# A minibinder on a helical face of ferritin

An exposed leucine sits in the middle of this site on Bacteroidales ferritin, within a nonpolar strip bordered by charged and polar side chains. An 82-residue minibinder lays its second and third helices along that strip.

Target sequence: MLSKRVKEVLNAQINAEIWSAHFYLSMSLYFGGEGYRGFSRWMKKQYREDMTHAMQMMDYMIEQGDRVILQDITGIPTVFEDIVTTFEQALVHLVRITDAIDTLADVVEGENDKATRIFLDKYILGQVLAEARMNQILTQLKRMNQEIGVYMLDKELYEVCEIKR

Starting binder: GKLDEILDELKQAVKDKDYEAFRAAFARFLKLNREAESSEELGAPSDSPEAASLYLKAKLDEFEELREAMDPIADAEARKEQ

The predicted pose of the binder on its target:
């Protein structure tokens, strides 16, 4: 059984993951409309990963005998200027999700809920990997000459996300 | 390189089903990643941005696979604490 405090923060995290997923979906649609199929597909993959995380946390709460309450999805940005600034916005967002998961972990530790703390490890580790991947993409985008380098990266990301399905 | 050493430790921890060894090795990855100011400090090739990018992407993919492989072991540890 989860404590009241842990239930509240975990439920908030579920909704944050859903919001995050839809932010990635919005960026995917922007890139698709601009003709960047690889960036679009890569962002859609991030959408799917965040939805998977939300569902895993939902399942965990249900296994603990608790209800999950979904919130409205509001305030998703829909206007983007260019490739680099869009990925920069994605990184800022990703850092905010990391902060939210760190806060959740702190609450769980404060309640002495060791089982939930271990459950969270994969999301904490996942955020470090996600930030590293985003930084790697941004570094490539910022070092490349405009047209040919962007095209090559877009194609690379399309191929990476295409495999096995 | 430094990422390869950590990856070898993670692979051994998964093989041994040793969750604590896994956490320790992954904590070293977190520290290395936060302290590195360049891809070269992570062990990536320095002669081409494209080669460095491919190297890091491959390593991050390996870390993710190992993290996923550890999930059942982490779940078992969590149940013991309930």
């Amino acid at each position: 059984m989860l404590s009241k405090r842990v239930k509240e923060v975990l439920n908030a995290q579920i909704n944050a993951e859903i919001w995050s997923a839809h932010f990635y979906l919005s960026m995917s649609l922007y890139f698709g409309g601009e003709g960047y199929r690889g960036f679009s597909r890569w962002m859609k993959k991030q959408y799917r990963e965040d939805m998977t995380h939300a569902m895993q946390m939902m399942d965990y709460m249900i296994e603990q005998g608790d209800r999950v309450i979904l919130q409205d999805i509001t305030g998703i940005p829909t206007v983007f200027e260019d490739i680099v600034t869009t990925f920069e916005q994605a990184l800022v967002h990703l850092v905010r999700i990391t902060d939210a998961i760190d806060t959740l972990a702190d609450v769980v530790e404060g309640e002495n809920d060791k089982a939930t703390r271990i459950f969270l490890d994969k999301y904490i580790l996942g955020q470090v990997l996600a930030e590293a991947r985003m930084n790697q993409i941004l570094t490539q985008l910022k070092r490349m000459n405009q047209e040919i380098g962007v095209y090559m990266l877009d194609k690379e990301l399309y191929e990476v996300c295409e495999i096995k399905r | 390189g430094k990422l390869d050493e950590i990856l070898d430790e993670l692979k051994q921890a998964v093989k041994d089903k040793d969750y604590e060894a896994f956490r320790a090795a992954f904590a070293r990855f977190l520290k290395l990643n936060r302290e590195a100011e360049s891809s070269e400090e992570l062990g990536a090739p320095s002669d081409s941005p494209e080669a460095a990018s491919l190297y890091l992407k491959a390593k991050l993919d390996e870390f993710e696979e190992l993290r996923e492989a550890m999930d059942p072991i982490a779940d078992a540890e969590a149940r013991k604490e309930q």

The structures and effects described here are all model predictions, untested by experiment. The central leucine is ferritin's L129. Residues numbered above 82 belong to ferritin, and the rest to the binder unless marked otherwise. Each mutant is built from the best design so far and compared with it.

## The two ends of the strip

The first mutant combines S53F and L60S in helix 3. S53 hydrogen-bonds to ferritin's Q136 and Q140, while L60 rests against A132 and R133. Predicted affinity decreases sharply, and the starting design stays. The mutant cannot be placed reliably on the target. A bulky ring may fit poorly among the glutamines, or serine may leave the leucine's patch uncovered.

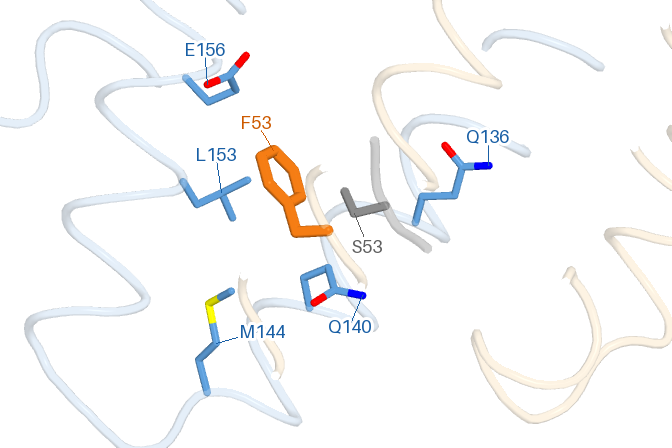
S53F near ferritin's Q136, Q140 and E156, with the old side chain gray, the new one orange and target residues blue. Throughout, dashed lines are the polar contacts of just the one model drawn; the text counts only contacts that most of the models share.

In helix 2, Y19I replaces a tyrosine that touches ferritin's I118 and hydrogen-bonds to D121. Predicted affinity increases greatly, making this the best design so far. I19 only grazes D121, while the binder's F29 gains contact with A132. Since isoleucine touches so little, the benefit probably comes from removing the tyrosine, which may let the helix settle better.

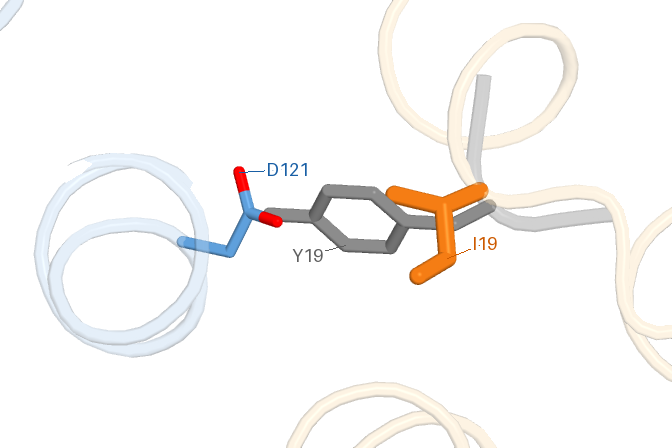
Y19I beside ferritin's D121, with the old binder superimposed on the new pose.

S53D and A74I alter the serine beside Q136 and Q140 and a helix 3 alanine that scarcely reaches I118. Predicted affinity increases, and both are carried forward. D53 keeps hydrogen bonds to the glutamines and adds a salt bridge to R143, which the binder's E40 gives up. I74 lies against I118, D121 and K122, and the binder's D71 and D75 also engage K122. Charge pairing, fuller nonpolar coverage or both could account for the gain.

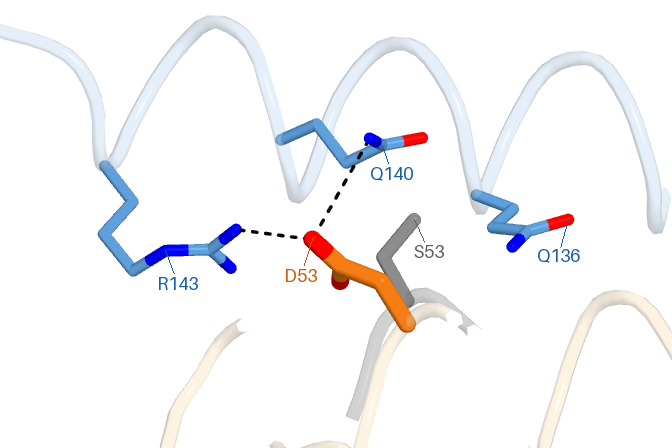
S53D with ferritin's Q136, Q140 and R143.

## The central patch and its flanks

K57R exchanges a helix 3 lysine that forms a salt bridge with ferritin's E156. Predicted affinity is essentially unchanged, so lysine stays. Arginine keeps the bridge and also leans on E156, suggesting that either positive side chain serves.

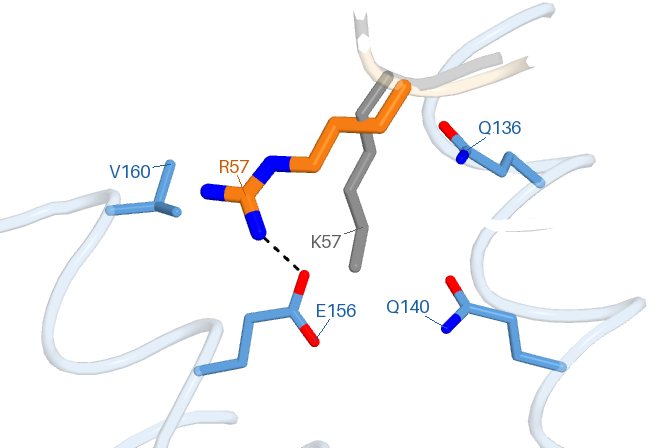
K57R among ferritin's Q136, Q140, E156 and V160.

Further along helix 3, F63Y adds a hydroxyl to a ring that touches L129. The change leaves predicted affinity about level and is not kept. Tyrosine meets the same leucine, so the shared ring probably supplies what matters.

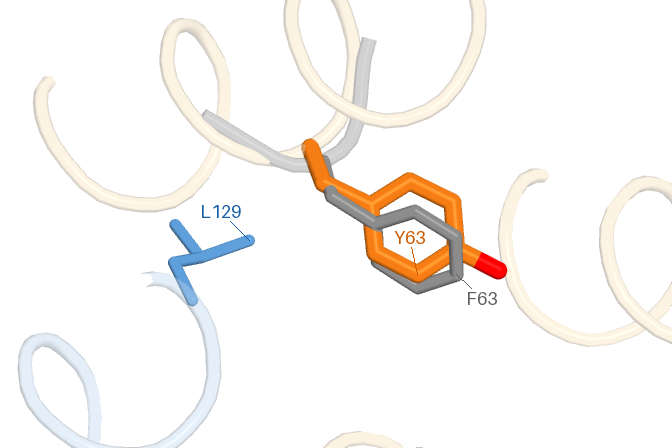
F63Y next to ferritin's L129.

N33T changes a helix 2 residue lying against A132, and L56N a helix 3 residue lying against Q136. Together they decrease predicted affinity, and both are dropped. Each new side chain keeps its predecessor's partner, so the contacts do not explain the loss. Threonine and asparagine are both modest helix formers, which may contribute.

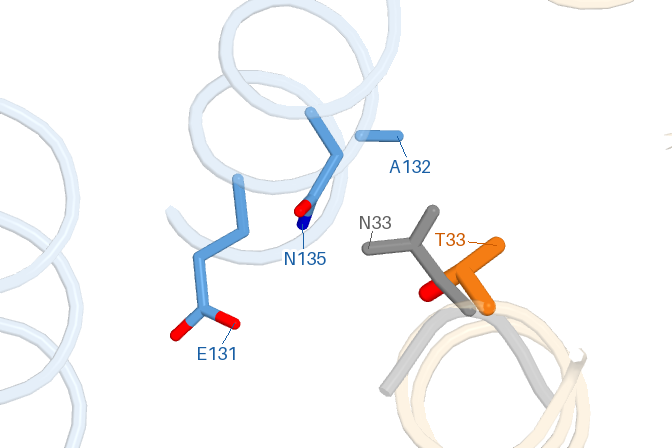
N33T near ferritin's E131, A132 and N135.

L60F puts a ring in place of the leucine touching A132, R133 and Q136. Predicted affinity holds steady, and leucine remains. Phenylalanine covers the same residues and preserves a backbone hydrogen bond with R133. There seems to be room for a larger nonpolar group here, but no reward for it.

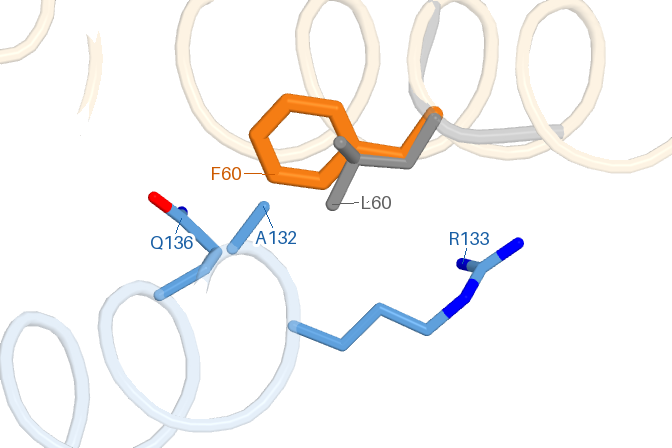
L60F against ferritin's A132, R133 and Q136.

The next mutant pairs N33D, at the A132 contact, with E81I, where the end of helix 3 meets K114 and A115. The result is a decrease in predicted affinity, and neither is kept. Both positions retain their partners. Elsewhere, some contacts form near the binder's C-terminus, but R34 loses a salt bridge to D99 and D53 its hydrogen bond to Q140. A negative charge near ferritin's E131 could be unfavorable, though the cost might equally come from E81I.

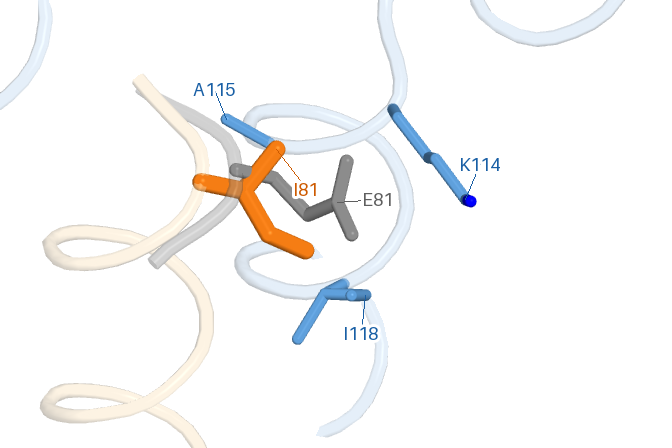
E81I with ferritin's K114, A115 and I118.

E64I and E81R replace helix 3 glutamates, the first touching L129 and the second K114 and A115. Predicted affinity hardly moves, so the glutamates stay. I64 still meets L129, while R81 trades K114 for I118. The binder gains contacts through L56 and K57 and loses others through F29, N33 and R34, shifts that may offset one another.

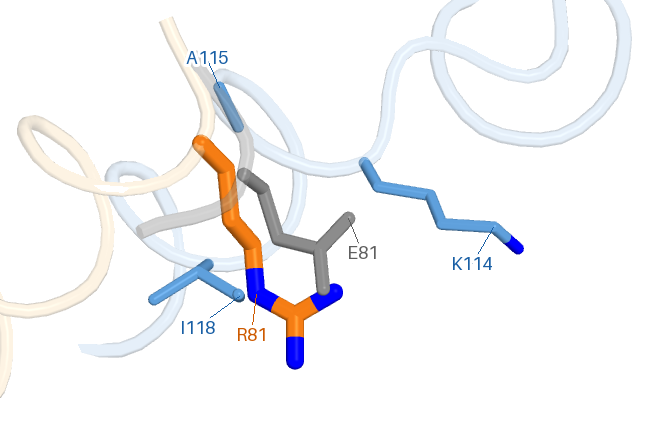
E81R beside ferritin's K114, A115 and I118.

## The binder's loop and the borders of the strip

S39P changes a loop serine that just brushes T139, and R67K a helix 3 arginine lying over L125 and L129. With this pair predicted affinity increases, giving a new best design so far. P39 sits against T139. K67 keeps both leucine contacts, adds G126 and hydrogen-bonds to the backbone of K122, although the binder's F63 leaves L129. Proline may steady the loop, and the slimmer lysine may fit closer to the target helix; their shares cannot be separated.

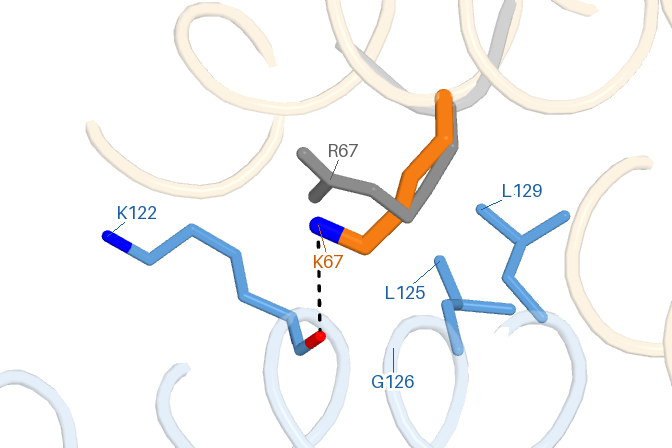
R67K among ferritin's K122, L125, G126 and L129.

Back in helix 2, I19S and L30H replace an isoleucine that skims I118 and D121 and a leucine resting on V128. There is no appreciable change in predicted affinity, and neither is adopted. S19 has no stable target contact, while H30 still meets V128. This fits the idea that Y19I helps mainly by removing tyrosine.

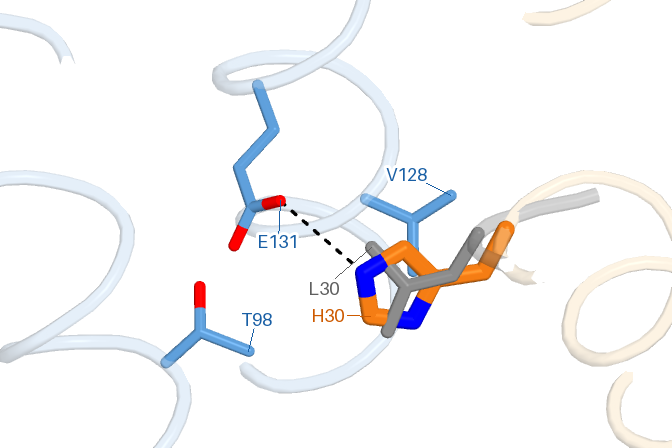
L30H near ferritin's T98, V128 and E131.

I74H comes with E81D. I74 lies against I118, D121 and K122, while E81 touches A115 and forms a salt bridge with K114. A large decrease in predicted affinity follows, and the pair is discarded. H74 keeps I118 and D121 but loses K122, and the shorter D81 reaches only A115. Polar histidine may cover this patch less well than isoleucine. The earlier E81R mutant also loses K114 at no net cost, which points toward position 74 without isolating it.

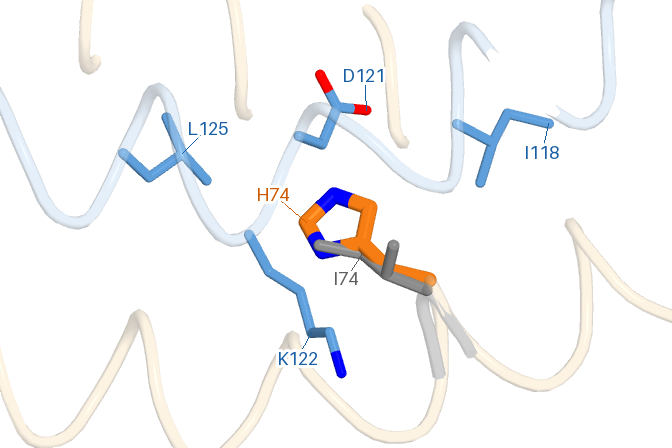
I74H with ferritin's I118, D121, K122 and L125.

L30K and D53T alter the leucine on V128 and the aspartate that bonds to Q140 and R143. Predicted affinity stays about the same, so the best design so far stands. K30 keeps V128 and adds a salt bridge to D102. T53 touches Q140 but loses the aspartate's polar bonds, while the binder's E40 pairs with R143 again. The new bridges may make up for what is lost.

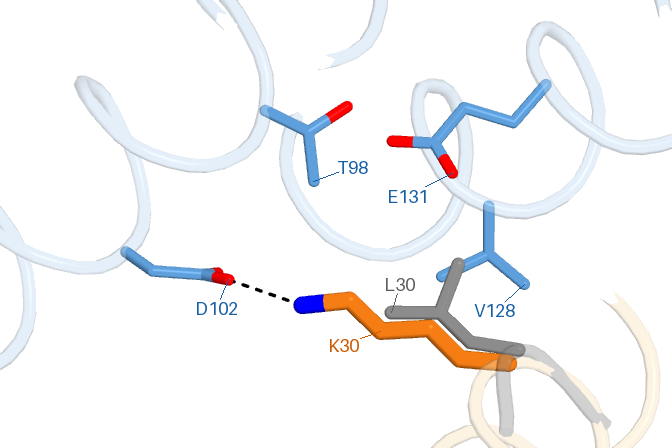
L30K among ferritin's T98, D102, V128 and E131.

D53F and D61P replace two helix 3 aspartates, one bonded to Q140 and R143, the other paired with R133. Predicted affinity decreases steeply, and both aspartates stay. No dependable bound arrangement emerges. Proline probably disrupts the helix, and neither replacement can form a salt bridge. Phenylalanine at 53 again accompanies a large loss, though again alongside another change.

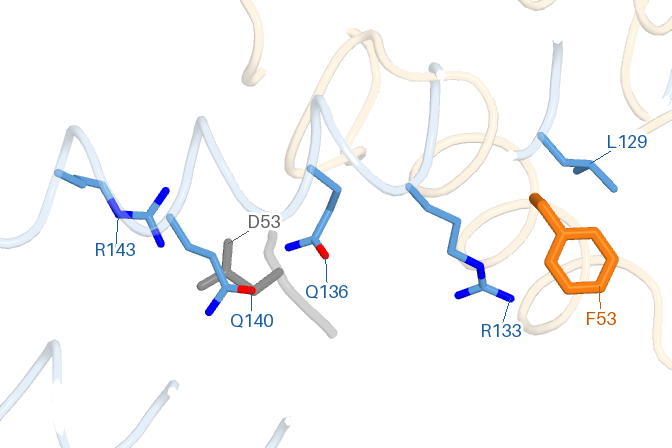
D53F, with the mutant superimposed on the earlier design's pose, near ferritin's R133, Q136, Q140 and R143.

E64D shortens a glutamate that touches L129 and forms a salt bridge with R133. Predicted affinity is little affected, and glutamate is retained. D64 keeps the bridge but leaves L129, which the binder's F63 touches once more, perhaps compensating.

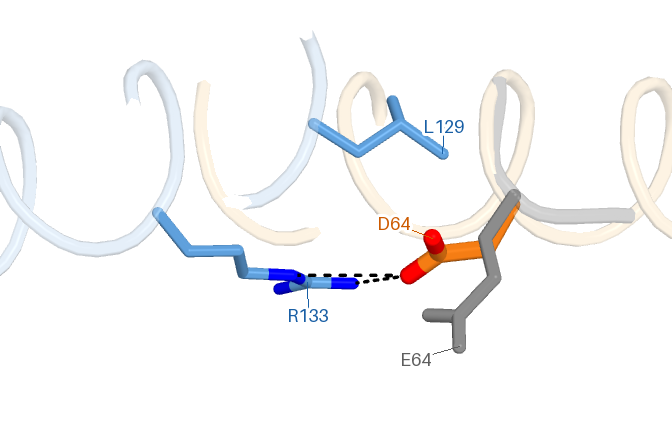
E64D beside ferritin's L129 and R133.

## What this ferritin surface wants

The best design overall carries Y19I, S39P, S53D, R67K and A74I. Its predicted affinity is far above that of the start, and its interface is modelled with confidence.

Final binder: GKLDEILDELKQAVKDKDIEAFRAAFARFLKLNREAESPEELGAPSDSPEAADLYLKAKLDEFEELKEAMDPIIDAEARKEQ

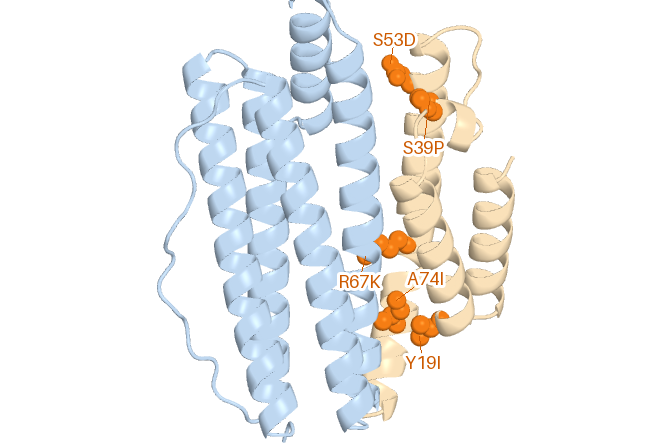
The final complex, with ferritin pale blue, the binder pale orange and side chains that differ from the start as orange spheres.

The predictions favor nonpolar cover along ferritin's L125, V128, L129 and A132, supplied by the binder's F22, F26, F29, L30 and L60. The three phenylalanines are never varied, so their role rests on contacts alone. Position 60 also accepts phenylalanine, and position 30 tolerates histidine or lysine in paired mutants. The favored combinations place isoleucine at 74 against I118 and K122, lysine at 67 reaching the target backbone, and proline at 39 against T139.

Around that strip, the favored design matches charges: binder D53 meets R143, D61 and E64 meet R133, and D75 and E81 meet K122 and K114. Its R23, R34 and K57 face ferritin's acidic residues, with arginine serving equally at 57.

The clearest thing to avoid is tyrosine at 19, despite its hydrogen bond. With less certainty, because these changes come in pairs, the predictions also disfavor phenylalanine at 53, serine at 60, proline at 61, histidine at 74 with aspartate at 81, and the mutants that replace N33.